User: The target is the RNA polymerase-binding transcription factor DksA.

Target sequence: MTEAQKMEFKRFAEEEMDALKVEIPRLAEQVKPVAPDNAIGRISRMDTIVNQSVAEAQLSKARVRLARLEEALKRVDEDEDFGLCLDCGEPIPMARLKVMPETAYCVDCAE

Starting binder sequence: SMSREELLEYMKDLAEKNGFTNPAYFLDFFIIKVEVMAKFNPKLKKFAKQLKEYQKEFLKLDFEGLTFAEVVELMADDIYKIYEKNQ

Predicted starting complex, target first:
Amino acid sequence: MTEAQKMEFKRFAEEEMDALKVEIPRLAEQVKPVAPDNAIGRISRMDTIVNQSVAEAQLSKARVRLARLEEALKRVDEDEDFGLCLDCGEPIPMARLKVMPETAYCVDCAE
Amino acid sequence: SMSREELLEYMKDLAEKNGFTNPAYFLDFFIIKVEVMAKFNPKLKKFAKQLKEYQKEFLKLDFEGLTFAEVVELMADDIYKIYEKNQ
């Protein structure tokens, strides 16, 4: 990757990390069990189960994404092969890295 | 049973209420939601599987020059075609 491409990647990855650091605590609150409502008003038990399950999956993925972004930011300055597809060795396009900064594979090899 | 317009409105509202601005992450969220619902409605299992296959093709696309809202419209059209096949 060129120095200009590395700087662009760092800027985008840091912006995404900042967003994840806000989102992860929000999701962590959503996965907490809803206390039994023994007084007034209840949301549907099925809706509660679905919402909690979705939030759990989102939180898990968000944490993985944050960890991968942190590793990518370490590698971008330390690994001369950063930004190359692990399978074919071709440069991963910036358009792909902007959408999936955590990827180590080009679109042709990712499947 | 939903119309294409109803699906589009549903997806736009879902993305807005959950603060999505990245179409790949929004699609992943949508699929997670369908997968969770499929645990309670087995008729959704085929749809969820087809959405996972669609996701692989979606991630190969380049949407440079399009807004998030425009990409969601394209995504909704594609998802509606999949949804329609499962009716």

All structures and binding effects here are computed predictions, not measurements.

Would the D28G/F29A/I32Y mutant be expected to bind less well than the starting binder?

Advisor: Yes, far less well. In the binder's second helix, Asp28 forms a salt bridge with target Lys61, Phe29 rests on target Val54 and Gln58, and Ile32 lies against Val54 and Lys61. The mutant cannot be placed reliably, and the effects of its swaps cannot be separated. The starting binder remains the template, the design on which new swaps are made.

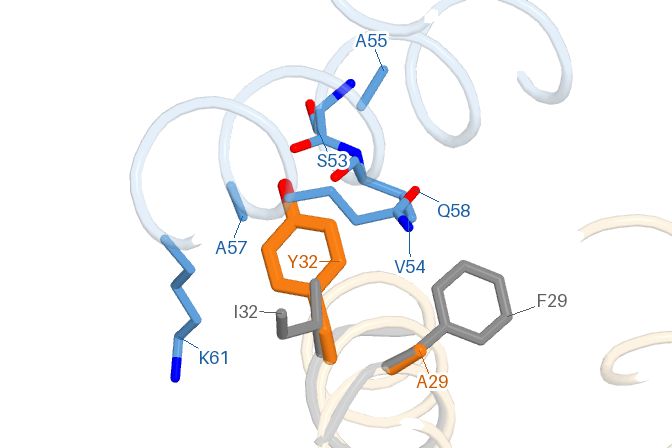
I32Y and F29A overlaid on the template's pose near target Val54, Gln58 and Lys61, with old side chains gray, new ones orange and target residues blue. Here and below, any dashes link polar atoms that lie close in one sampled model; the discussion ignores those that don't recur across predictions.

User: Is D28W predicted to hold onto the target as well as the template does?

Advisor: No, it is predicted to hold much less well, and no dependable pose emerges. A bulky, neutral ring cannot replace the salt bridge from binder Asp28 to target Lys61, so lost charge, crowding or both may be responsible.

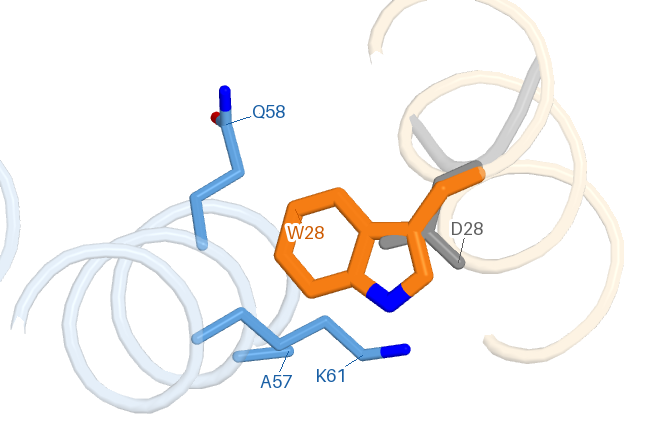
D28W overlaid on the template's pose beside target Ala57, Gln58 and Lys61.

User: Is F20L/K60I likely to make the binder stickier?

Advisor: No, the prediction is far less sticky. Binder Phe20, in a loop, only grazes target Gln58, while Lys60 in the third helix leans on target Val107. Isoleucine lacks lysine's reach and charge, but the mutant's placement is uncertain and either swap could be at fault.

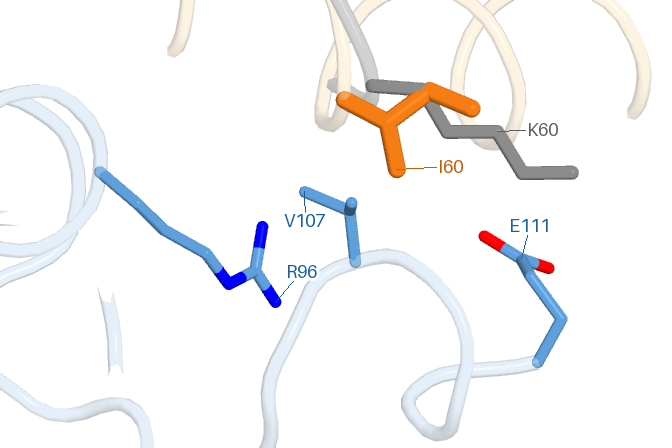
K60I superimposed on the template's pose near target Arg96, Val107 and Glu111.

User: Before I order F20N/Y25H/K56Y, is it expected to hurt binding?

Advisor: Yes, predicted binding suffers badly. Binder Tyr25, in the second helix, sits against target Glu16 and Arg65 and hydrogen-bonds to Glu102. Binder Phe20 and Lys56 merely brush target Gln58 and Glu111, respectively. The shorter histidine might miss tyrosine's partners, though there is no trustworthy pose to check this against.

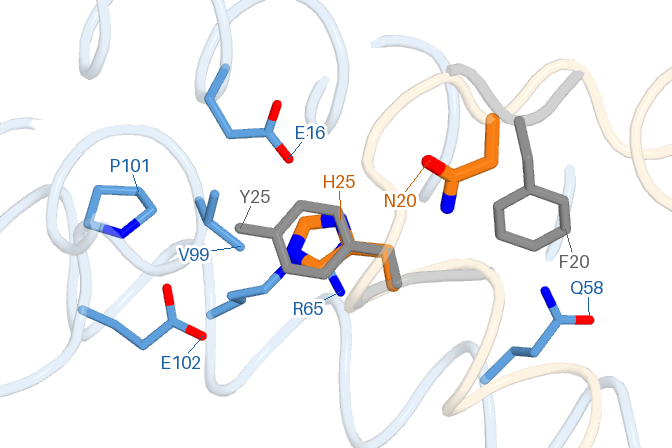
Y25H and F20N overlaid on the template's pose near target Glu16, Gln58, Arg65 and Glu102.

User: Is the interaction likely to be reinforced by Y25E?

Advisor: No, it is predicted to weaken, and the binding geometry becomes unclear. The swap removes the binder's Tyr25 ring and puts a negative charge where target Glu16 and Glu102 could repel it, despite nearby Arg65.

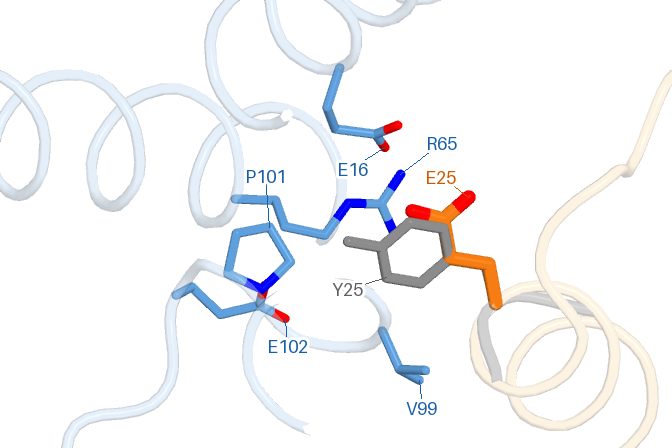
Y25E superimposed on the template's pose among target Glu16, Arg65 and Glu102.

User: Would I32W/D62V be expected to bind less well than the template?

Advisor: Yes, much less well. Binder Ile32 fits against target Val54 and Lys61, whereas loop residue Asp62 hardly reaches target Ala95. Tryptophan may be too large for isoleucine's place, but that is a guess, given the accompanying swap and the lack of a settled pose.

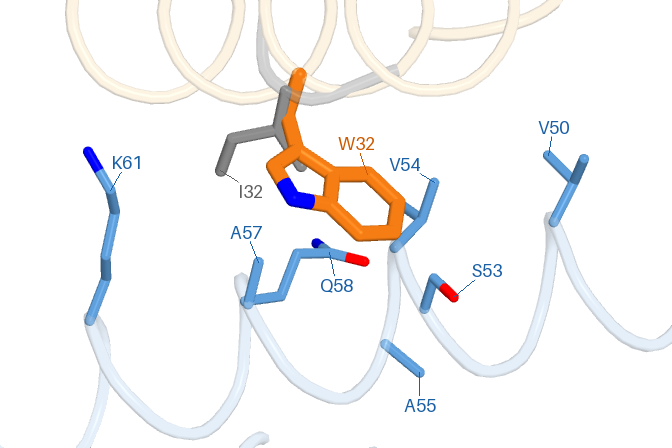
I32W overlaid on the template's pose near target Val54, Ala57, Gln58 and Lys61.

User: Does Y25R still hold onto the target as well in the predictions?

Advisor: Yes, and its predicted hold is even better. Where tyrosine offered packing and a hydrogen bond, binder Arg25 forms salt bridges with target Glu16 and Glu102 and hydrogen-bonds to the backbone of Val99. Binder Ala24 also settles against Val99. Arg25 lies against the like-charged target Arg65, but the neighboring acids apparently outweigh that repulsion, which fits the result for Y25E. This mutant becomes the template.

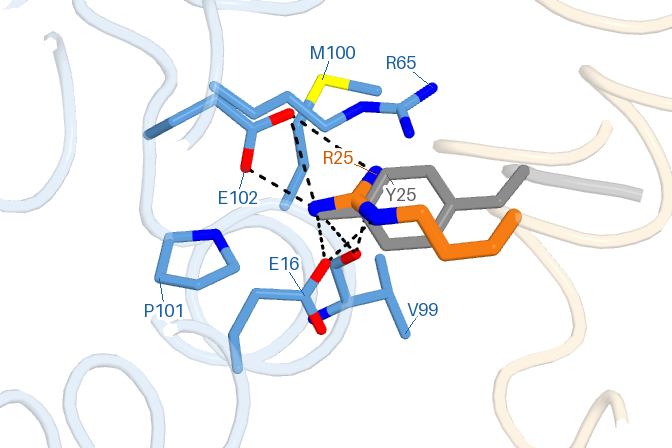
Y25R with target Glu16, Arg65, Val99 and Glu102.

User: Is K60R/L74M likely to make the binder stickier?

Advisor: Yes, it is predicted to be stickier. Binder Arg60 touches target Val107 and pairs with Asp108, just as Lys60 does in the current template. Position 74, in the binder's fourth helix, has no lasting target contact before or after. The contacts therefore don't explain the gain, and both swaps enter the template without either earning sole credit.

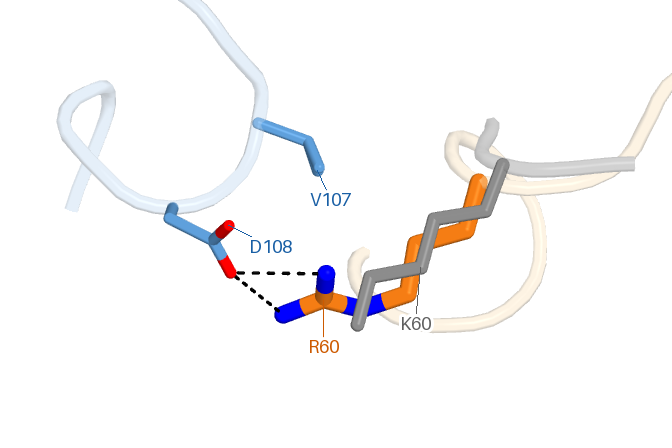
K60R beside target Val107 and Asp108.

User: Before R25G/R60K goes on the order sheet, is it predicted to hurt binding?

Advisor: Yes, computed binding drops sharply, with no reliable pose. Glycine removes the binder side chain that bridges to target Glu16 and Glu102, and may loosen the helix. Lysine at binder position 60 has already proved able to reach target Val107 and Asp108, so R25G is the likelier cause, though it isn't isolated.

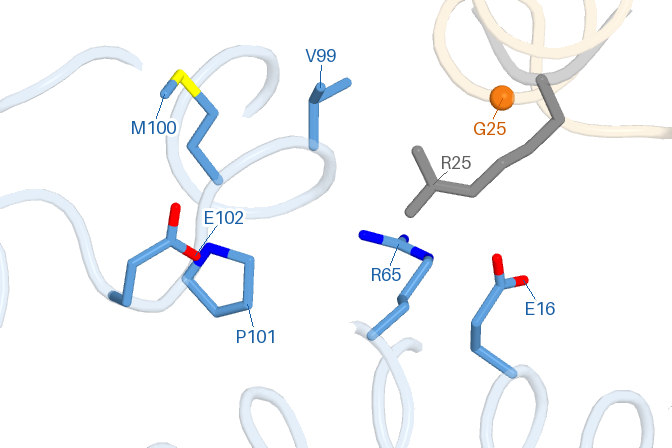
R25G near target Glu16, Arg65 and Glu102.

User: Is N22E/A24M likely to reinforce the interaction?

Advisor: No, it is predicted to undermine it severely. Binder Asn22, in the loop before the second helix, hydrogen-bonds to the backbone of target Val99, and both it and Ala24 nestle against that valine. Glutamate lacks asparagine's hydrogen-bond donor and methionine needs more room than alanine. Either could matter, but the mutant's position is unresolved.

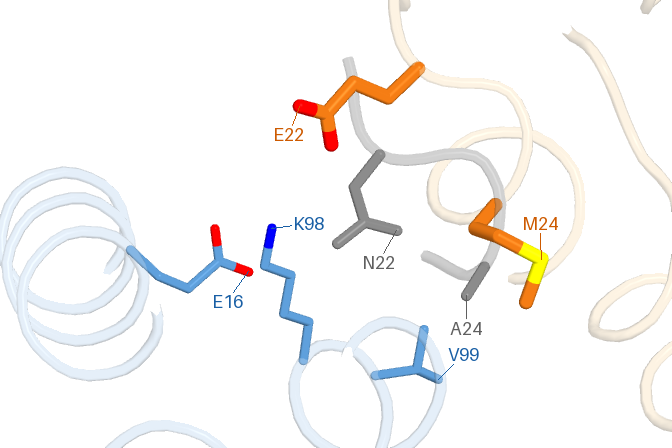
N22E and A24M near target Glu16, Lys98 and Val99.

User: Would A24S be expected to bind less well than the template?

Advisor: Yes, far less well. Binder Ser24 loses alanine's contact with target Val99. The damage spreads: binder Asn22 loses its hydrogen bond to the Val99 backbone, and Arg25 loses its packing against target Arg65 and its bridge to Glu102. A small nonpolar side chain here seems to help seat the neighboring residues.

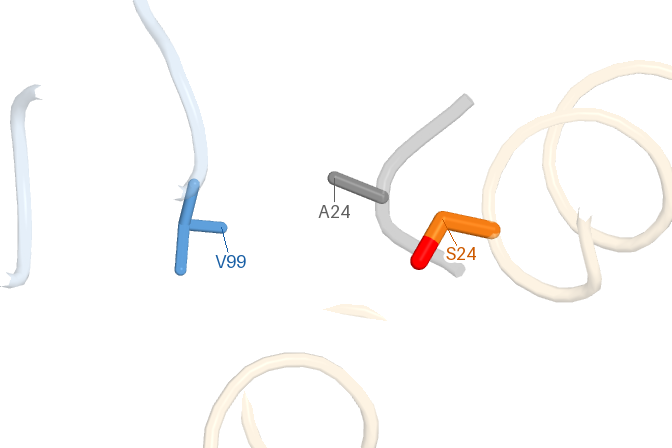
A24S beside target Val99.

User: Is N22Y/R25D predicted to hold on as well as before?

Advisor: No, its predicted hold is much weaker, with no convincing pose. Tyrosine replaces the binder amide that bonds to the backbone of target Val99, while aspartate reverses the charge facing target Glu16 and Glu102. Both changes plausibly contribute.

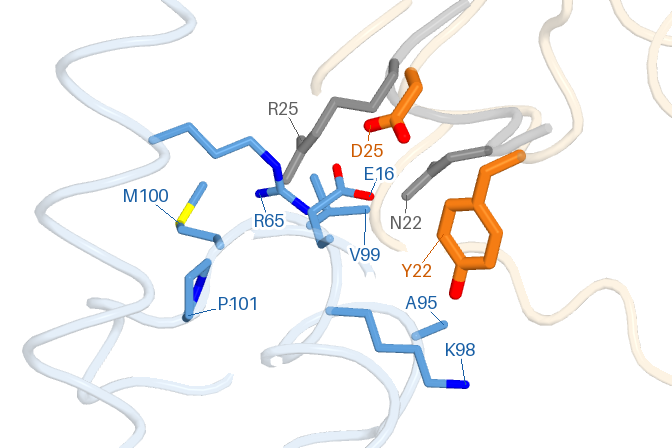
R25D and N22Y near target Glu16, Arg65 and Val99.

User: Is N22F likely to make the binder stickier?

Advisor: No, it is modelled as far less sticky. Binder Phe22 touches target Phe12 and Val99, but its ring cannot make asparagine's hydrogen bond. Elsewhere, binder Arg25, Leu59 and Asp62 lose their respective contacts with target Glu102, Met100 and Ala95. Added nonpolar contact appears a poor trade for a compact amide that positions the loop.

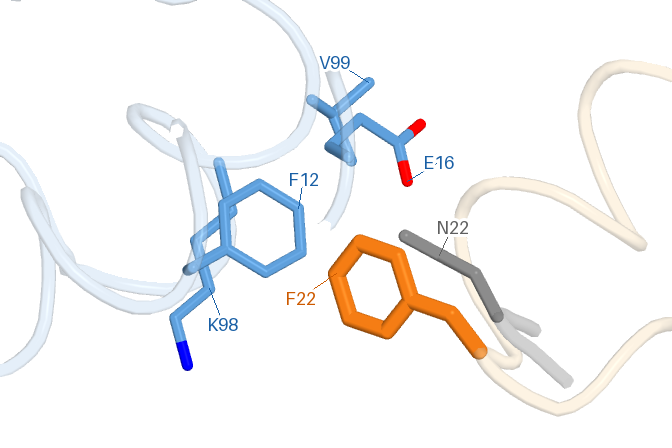
N22F with target Phe12, Glu16, Lys98 and Val99.

User: Before I order F29L/M37Q/L59R, is it expected to hurt binding?

Advisor: Yes, predicted binding suffers greatly. Binder Phe29 covers target Val54 and Gln58, Met37 skims target Val50, and Leu59 in the third helix meets target Met100. A charged arginine may suit that methionine poorly, but with no firm pose, the blame cannot be divided among the swaps.

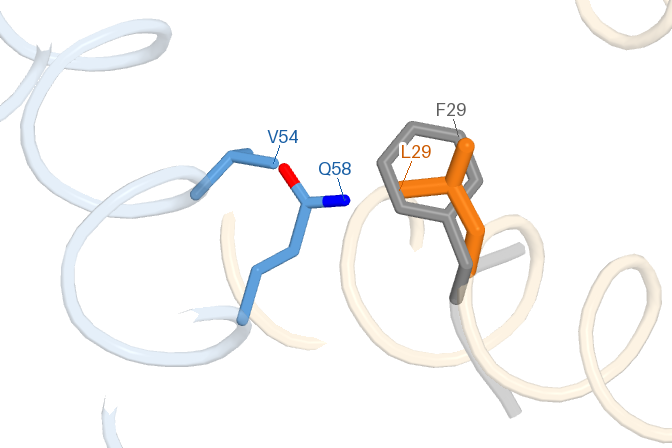
F29L beside target Val54 and Gln58.

User: Is the interaction likely to be reinforced by F40E/L59V/R60K?

Advisor: No, it is predicted to be much weaker, and the mutant's placement is doubtful. Binder Phe40, in the second helix, lies on a greasy patch of target Met46, Ile49 and Val50, where glutamate's charge would probably be costly to bury. The other swaps shorten the binder side chains facing target Met100 and Asp108 and may add to the loss.

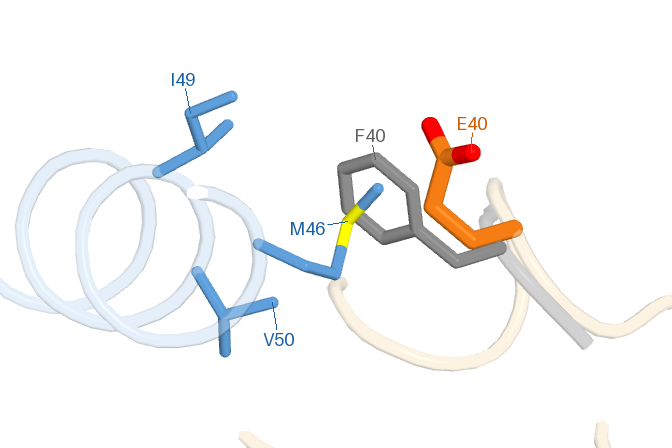
F40E near target Met46, Ile49 and Val50.

User: Would F20Q/L27F/F29N be expected to bind less well than the template?

Advisor: No, it is expected to bind better. Binder Gln20 and Asn29 both hydrogen-bond to target Glu23, which neither phenylalanine engaged. Asn29 gives up target Val54 but stays against Gln58, adding a backbone hydrogen bond to it. Binder position 27, in the second helix, makes no persistent target contact either way.

The neighbors shift too. Binder Arg25 trades its bridge to target Glu102 for one to Glu23, and its charge no longer sits close to that of target Arg65. Binder Asn22 gains a hydrogen bond to target Glu16 and Pro23 meets target Val99, while Ile32 leaves target Val54. The polar network around Glu23 plausibly explains the gain, although no swap is tested alone. All three join the template.

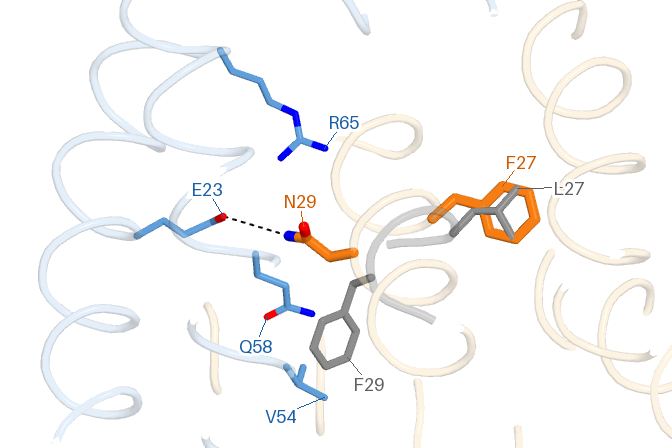
F29N and L27F with target Glu23, Val54, Gln58 and Arg65.

User: Does Q20F/N29F/K33Y still hold on as well in the predictions?

Advisor: No, it is predicted to hold less well. Restoring the phenylalanines removes their positions' hydrogen bonds to target Glu23. Binder Arg25 returns from Glu23 to Glu102, close to target Arg65's charge again, and binder Asn22 loses target Glu16. In the second helix, binder Tyr33 reaches target Val50 as well as the Val54 that lysine touched, and binder Phe29 and Ile32 regain Val54. This suggests the polar network is worth more than the extra packing, though K33Y could carry its own cost.

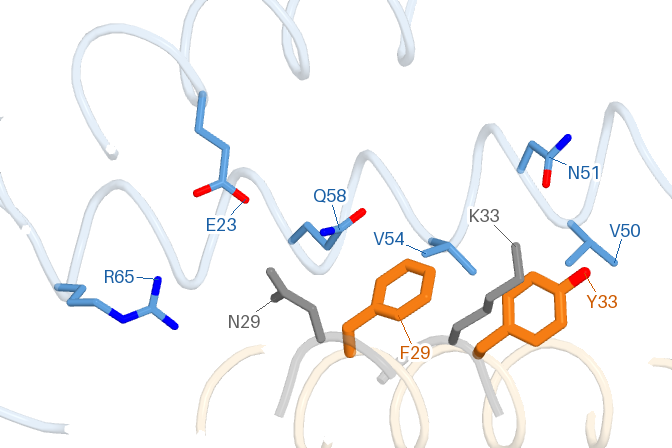
N29F and K33Y with target Glu23, Val50, Val54 and Gln58.

User: Is N22R/I32Q likely to make the binder stickier?

Advisor: No, it is predicted to be much less sticky, without a credible pose. Binder Asn22 hydrogen-bonds to target Glu16 and the Val99 backbone, while Ile32 sits against target Ala57, Gln58 and Lys61. Arginine may be too long for the first site, and glutamine too polar for the second.

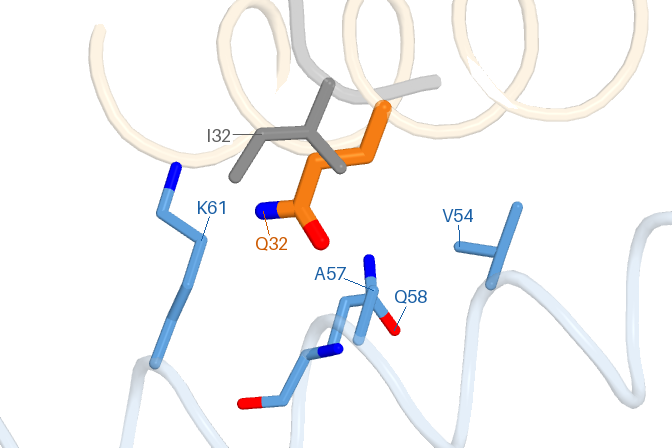
I32Q near target Val54, Ala57, Gln58 and Lys61.

User: Before F40W goes on the order sheet, is it predicted to hurt binding?

Advisor: No, the predicted effect is essentially neutral. Binder Trp40 keeps phenylalanine's contacts with target Met46, Ile49 and Val50 and also reaches Ser53. The patch seems to accept a larger aromatic ring without rewarding it, so the template keeps Phe40.

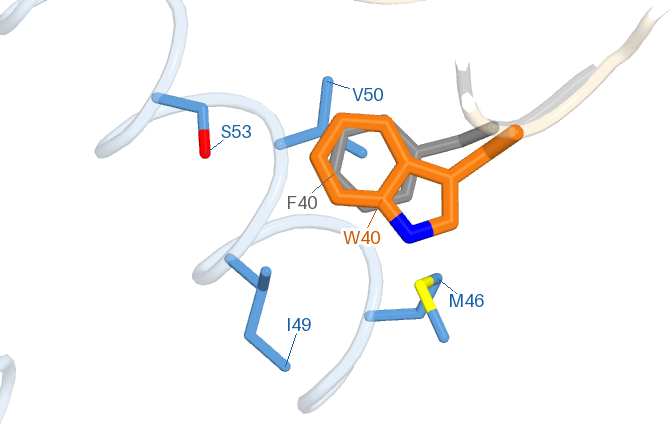
F40W with target Met46, Ile49, Val50 and Ser53.

User: Which design comes out best overall?

Advisor: The template carrying F20Q/Y25R/L27F/F29N/K60R/L74M. It is predicted to bind far better than the starting binder, and its interface is modelled with confidence.

Final sequence: SMSREELLEYMKDLAEKNGQTNPARFFDNFIIKVEVMAKFNPKLKKFAKQLKEYQKEFLRLDFEGLTFAEVVEMMADDIYKIYEKNQ

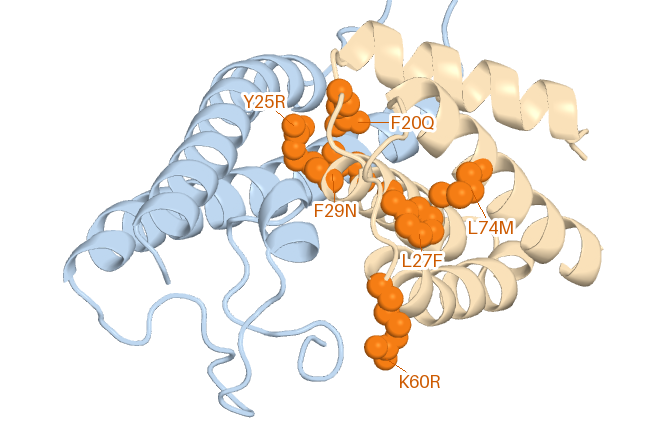
The whole final complex, with the target pale blue, the binder pale orange and side chains that differ from the start as orange spheres.

User: What does this target want from a binder?

Advisor: The predictions favor polar partners for the target's acidic residues: arginine at binder position 25 for Glu16 and Glu23, and amides at 20 and 29 for Glu23, though the evidence for those amides comes from combined swaps. Beside target Val99, they favor a close fit, with asparagine at binder position 22 bonding to the backbone and alanine at 24 against the valine.

Along the binder's second helix, the favored design has Asp28 paired with target Lys61 and Arg65. Binder Ile32, Lys33 and Val36 follow the target helix from Lys61 back to Ser53, and either phenylalanine or tryptophan at 40 covers target Met46, Ile49 and Val50. Further along, binder Leu59 meets target Met100, Arg60 engages target Val107 and Asp108, and Glu64 pairs with target Lys98, although their separate contributions are untested.

The predictions argue against an acid at binder position 25, a bulky ring at 22 or 28, and even the small polar step to serine at 24. Less directly, they discourage large aromatics or glutamine at 32 and a negative charge at 40. Extra nonpolar contact is not favored where it costs the hydrogen bonds to target Glu23 or Val99.